Student: The target is a Roadblock/LC7 family protein from Thiothrix: MINLEHVQHVTHQLRHSVPAIESMQLLTVDGLALHRNDTGHDEDKLSALSALLYSAAQRLADFMDEDSPKGMIICIGPSAYVIARMGDELVLGLQVPADLGHPQFLQSVCNFINQHDHTFSMIH

The starting nanobody, numbered sequentially, is: QVQLVESGGGLVQPGGSLRLSCAASGFDFSRYWMNWYRQVPGQGLEWVTSISPSGSARYADSVKGRFTVSRDNPKSTVSLQMNSLKPEDTGVYYCMAIDLLEGFPQHWGQGTQVTVSS

Computed backbone of the complex, before any changes:
Amino acid sequence: MINLEHVQHVTHQLRHSVPAIESMQLLTVDGLALHRNDTGHDEDKLSALSALLYSAAQRLADFMDEDSPKGMIICIGPSAYVIARMGDELVLGLQVPADLGHPQFLQSVCNFINQHDHTFSMIH
Amino acid sequence: QVQLVESGGGLVQPGGSLRLSCAASGFDFSRYWMNWYRQVPGQGLEWVTSISPSGSARYADSVKGRFTVSRDNPKSTVSLQMNSLKPEDTGVYYCMAIDLLEGFPQHWGQGTQVTVSS
Repeated sequence: MINLEHVQHVTHQLRHSVPAIESMQLLTVDGLALHRNDTGHDEDKLSALSALLYSAAQRLADFMDEDSPKGMIICIGPSAYVIARMGDELVLGLQVPADLGHPQFLQSVCNFINQHDHTFSMIH
Repeated sequence: QVQLVESGGGLVQPGGSLRLSCAASGFDFSRYWMNWYRQVPGQGLEWVTSISPSGSARYADSVKGRFTVSRDNPKSTVSLQMNSLKPEDTGVYYCMAIDLLEGFPQHWGQGTQVTVSS
């Protein structure tokens, strides 16, 4: 069972700590977008593209007979789009400056998520 | 013994200017993204600006064109030039350092007061 309140607190803390994040998308691993509010068409399009990207990565992992993808990094001009797995059921999509299109950034995001996965008392 | 020490705050009239400074010690400054946040009376903590290790700056919409952030890696300092100040810029300004490539360790300063009042 997804604790959406905890997930929202963790993602809020991440965005607060990393103001360089230009946009944030939250999806299920099945590719279903979880919208926080009803805002702009550009957000919906990015969420749909994120779902498509994760679906393709999952199929690649299946073809390789490997576990589900931990994440992916797509470098696009002055930006990067970073997708990170959040627990068993969720995927987080982050648009960031190109400087953060790096495996160490992806690992830092994953570590941040894991550190906050169990504890509500670390979030205000 | 990590320290971030802000300075340069004060009282200024609307339309005036201030320059804040943040001096860092006790960590590898050149690896860290440096940030300014402000606590506005009656509101929560608000992000103002960030500057990457290489000097690329980003600004909140409310301060674009008026504020300029810079860093001096050899001296381990980050500065915030604030021009065309408005009463809504009043608050306590905090310097924050974060290593975005090594698990997001954060260091915070104690803050410096900026008051914009006629």

Tutor: Every structure and effect here comes from computational prediction rather than measurement.

Student: After L101V/F104H, how well is this binder predicted to bind?

Tutor: Probably less well than before, so the starting design remains the incumbent. In CDR3, L101 lies against target Q104 and F105, while F104 nestles among target L14, V18, F105, S108, V109 and F112. The candidate has no reliable pose. Polar histidine may suit that greasy pocket poorly, but the shorter valine could also contribute.

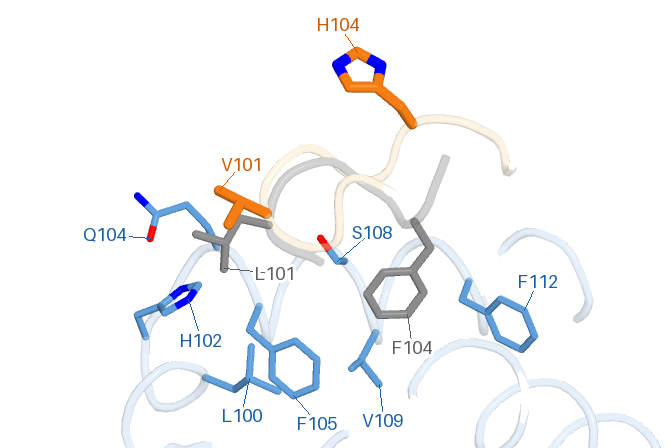
L101V/F104H near target Q104, F105 and F112, with old side chains gray, new ones orange and target residues blue. Dashes in these pictures mark polar contacts in a single prediction; the discussion ignores those that don't recur across predictions.

Student: Briefly: S50N/R58K and binding?

Tutor: The pair is predicted to impair it, and the incumbent stays. In CDR2, S50 grazes target P19, while R58 rests against target A20 and forms a salt bridge with E22. Lysine keeps the charge, yet the candidate cannot be placed with confidence, and either substitution could be responsible.

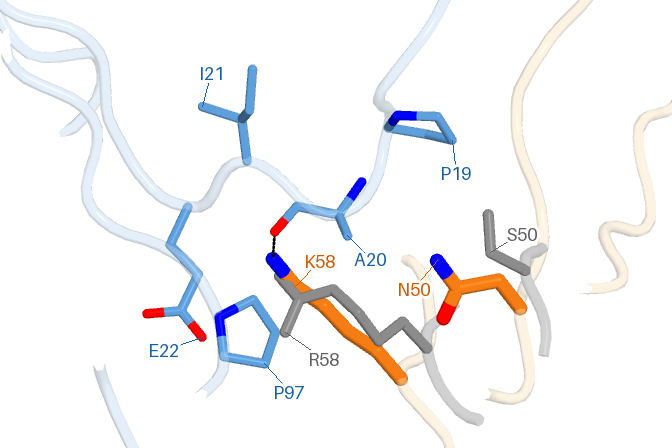
S50N/R58K beside target P19, A20 and E22.

Student: Would E102A be considered an affinity-maturing change?

Tutor: Yes, it matures the predicted affinity and becomes the incumbent. E102 in CDR3 hydrogen-bonds to target Q104 and, through its backbone, to S108; alanine only brushes S108. Binder L101 also loses its backbone bond to S108, and R58 its packing against target E22. These losses do not explain the gain.

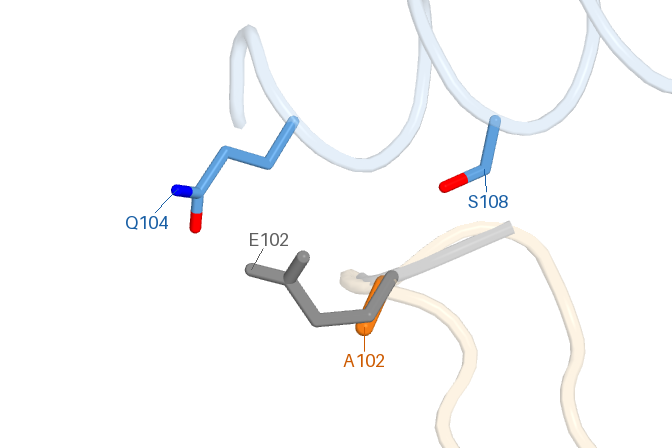
E102A next to target Q104 and S108.

Student: Would the L101F/G103N variant be expected to bind less well than the incumbent?

Tutor: No, better binding is predicted, and both substitutions carry forward. F101 keeps the leucine's contacts with target Q104 and F105 and adds target L100 and H102. N103 retains the glycine's backbone bond to target S108, while also touching and hydrogen-bonding to N111. Binder W33 loses contact with target A20. The broad ring and the new amide are both plausible contributors.

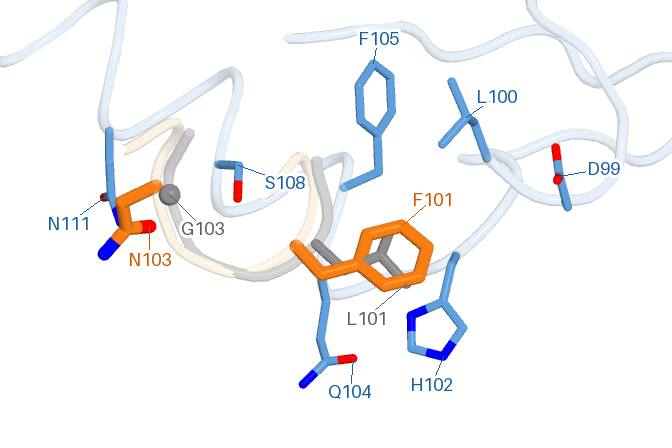
L101F/G103N with target L100, H102, Q104, F105, S108 and N111.

Student: Is D99N/P105E predicted to make this a weaker binder?

Tutor: No, a stronger one by prediction, so it takes over. Neither CDR3 position touches the target consistently, before or after. The loop's shape or flexibility might change, but the contacts offer no explanation.

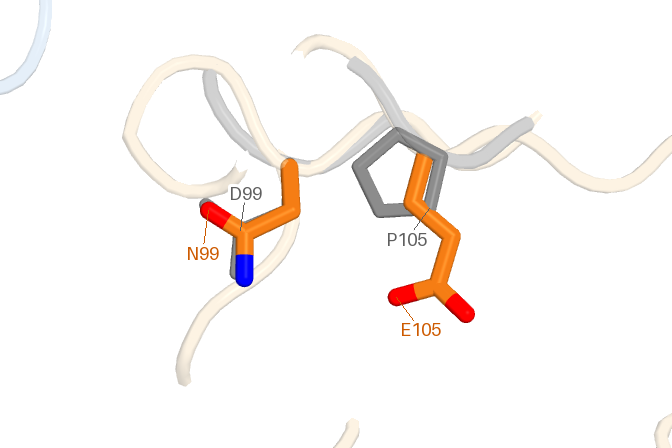
D99N/P105E, with no target residue close enough to be drawn.

Student: Should I expect M96Y to boost binding?

Tutor: Yes, a boost is likely, and it is kept. M96, at the base of CDR3, scarcely meets target S17. Tyrosine lies against that residue and hydrogen-bonds to its backbone. A rigid ring tipped with a hydroxyl seems well suited to reaching this exposed backbone.

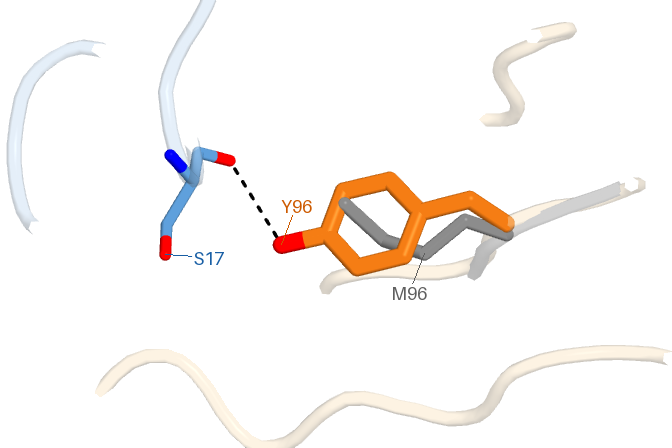
M96Y beside target S17.

Student: How well is the binder expected to bind after I98S/L100F?

Tutor: Probably far less well than the incumbent, which stays. Binder I98 leans on target S17. Binder L100 sits among target V18, L100 and F105, with a backbone bond to S108. No dependable pose emerges for the candidate. Serine removes nonpolar surface and phenylalanine adds bulk, but this pair cannot separate the effects.

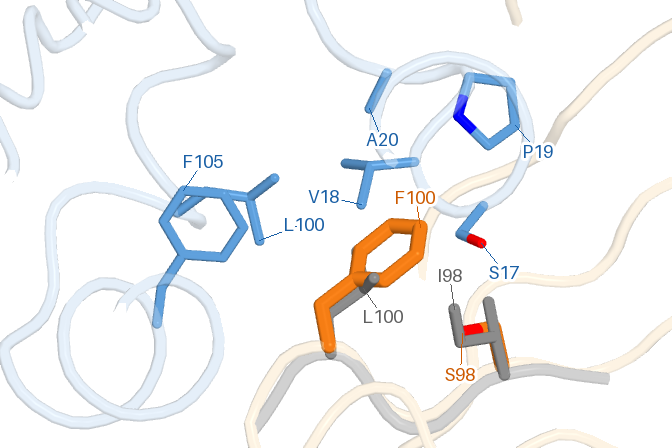
I98S/L100F near target S17, V18, L100 and F105.

Student: Briefly: Y96D and binding?

Tutor: It is predicted to impair it, so tyrosine stays. Aspartate loses both the packing against target S17 and the bond to its backbone, and finds no lasting replacement. That supports the idea that the ring and its hydroxyl matter.

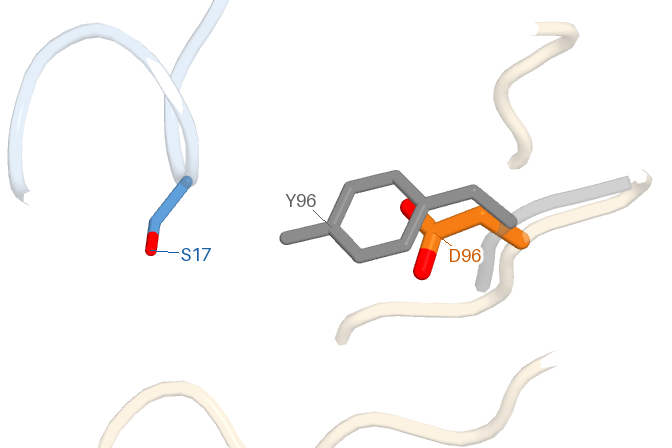
Y96D beside target S17.

Student: Would L100Q/F104Y count as affinity-maturing?

Tutor: No, predicted affinity erodes sharply, and the incumbent holds. Binder L100 and F104 both contact target V18 and F105, and the candidate has no trustworthy pose. Each substitution brings a polar group to a largely hydrophobic patch, where shedding water would presumably be costly. Their shares of the loss are unknown.

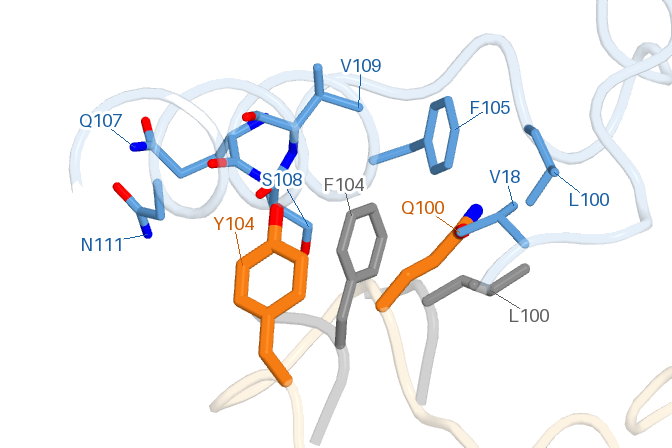
L100Q/F104Y laid onto the incumbent's pose, near target V18, L100, F105 and V109.

Student: Would weaker binding be expected from L100F alone?

Tutor: Yes, much weaker binding is predicted, so leucine stays. Phenylalanine keeps the contacts with target V18, L100 and F105 and the backbone bond to S108, but neighbouring binder F101 loses touch with target L100. The ring may crowd a space that fits leucine. This substitution is evidently harmful in the model even without I98S.

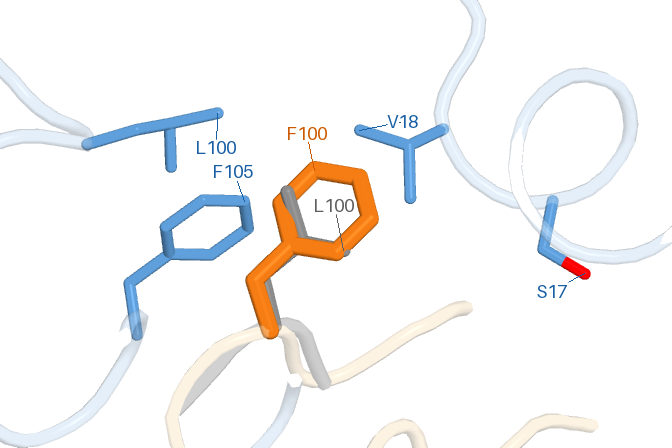
L100F among target V18, L100 and F105.

Student: Is F101Y predicted to make this a weaker binder?

Tutor: Yes, weaker in the prediction, and it is dropped. Tyrosine still meets target L100, H102 and Q104 and gains a hydrogen bond to the backbone of target D99, while binder W33 regains target A20. However, the contact with target F105 disappears. Perhaps the hydroxyl draws the ring away from an aromatic partner worth more than the new bond.

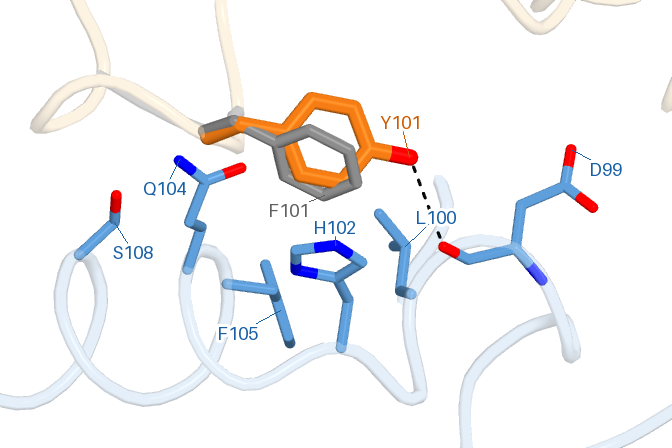
F101Y with target D99, L100, H102, Q104 and F105.

Student: Should I expect Q106L to boost binding?

Tutor: No, expect a steep decline; glutamine stays. Q106 in CDR3 hydrogen-bonds to target S17 in the starting design but only skims it in the incumbent, and leucine makes no stable contact. So small a difference hardly explains the drop, though glutamine might help support the loop.

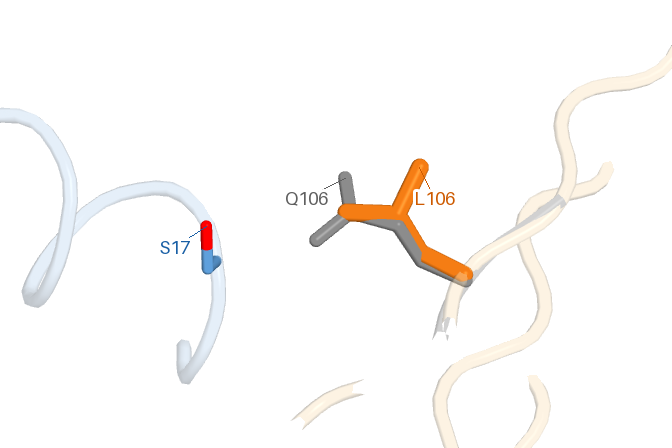
Q106L near target S17.

Student: After Y96E/F104I, how well is it predicted to bind?

Tutor: Probably much less well than before, leaving the incumbent in place. The candidate's pose is uncertain. It gives up both the tyrosine that bonds to target S17 and the ring lodged among target L14, V18, F105, V109 and F112. Isoleucine is hydrophobic but may fill that pocket poorly, though the glutamate could also explain the loss.

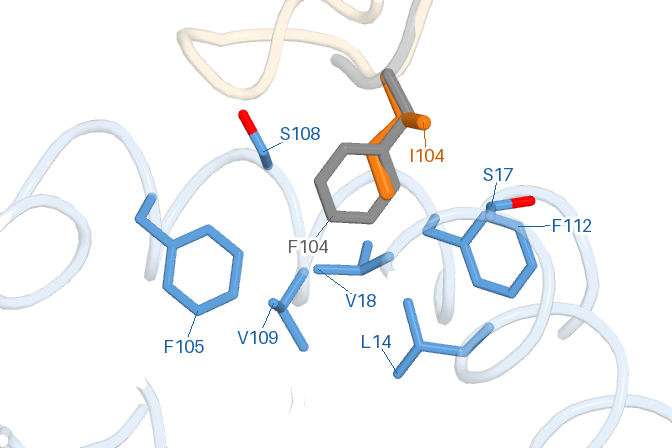
F104I among target L14, V18, F105, V109 and F112.

Student: Briefly: S52E/Y96E and binding?

Tutor: The prediction is a severe impairment, so neither is kept. S52 in CDR2 lightly touches target D99, and glutamate puts a negative charge beside that acid. E96 loses the tyrosine's hold on target S17, and framework Y37 no longer rests against target H16. Repulsion and lost contacts may both contribute.

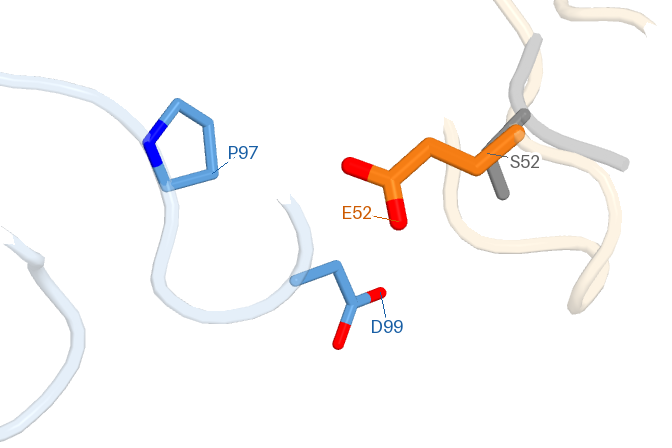
S52E near target P97 and D99.

Student: Would S50T/R58Q be considered affinity-maturing?

Tutor: Yes, predicted affinity improves, making this the incumbent. Threonine grazes target P19 just as serine does. By now R58 has no salt bridge and instead hydrogen-bonds to the backbone of target P19. Glutamine bonds to the backbone of A20, and both side chains lie against A20. A neutral amide may suit this loop, though the threonine could share the credit.

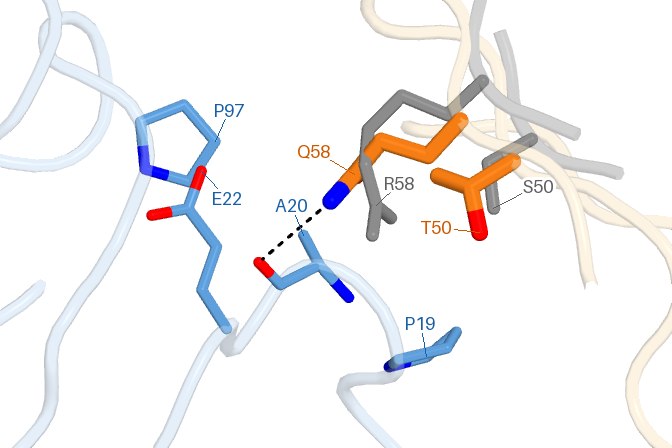
S50T/R58Q beside target P19, A20 and E22.

Student: Which design is best overall?

Tutor: That last candidate, which carries S50T/R58Q/M96Y/D99N/L101F/E102A/G103N/P105E. It has a confident modelled interface and is predicted to bind far better than the start.

Its sequence is: QVQLVESGGGLVQPGGSLRLSCAASGFDFSRYWMNWYRQVPGQGLEWVTTISPSGSAQYADSVKGRFTVSRDNPKSTVSLQMNSLKPEDTGVYYCYAINLFANFEQHWGQGTQVTVSS

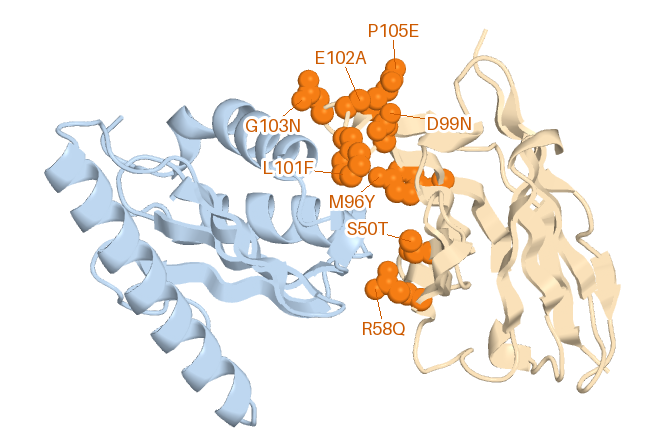
The whole final complex, with the target pale blue, the binder pale orange and side chains that differ from the start as orange spheres.

Student: What does this target want from a binder?

Tutor: The predictions favor a hydrophobic CDR3 core: F104 in the pocket around target V18, F105 and F112, leucine at binder 100, and F101 against target L100 and F105. Around it they favor neutral hydrogen-bonding groups, with Y96, Q58 and Y37 reaching the backbone of target S17, A20 and H16 respectively, and N103 meeting target S108 and N111. Binder W33, W47 and I98 add packing, and alanine at 102 and glutamine at 106 are preferred for reasons the contacts leave unclear.

They disfavor phenylalanine at binder 100, tyrosine at 101, an acid at 96 and leucine at 106. Replacing F104, putting polar groups in the core or placing an acid beside target D99 also looks risky, although that evidence comes only from paired substitutions.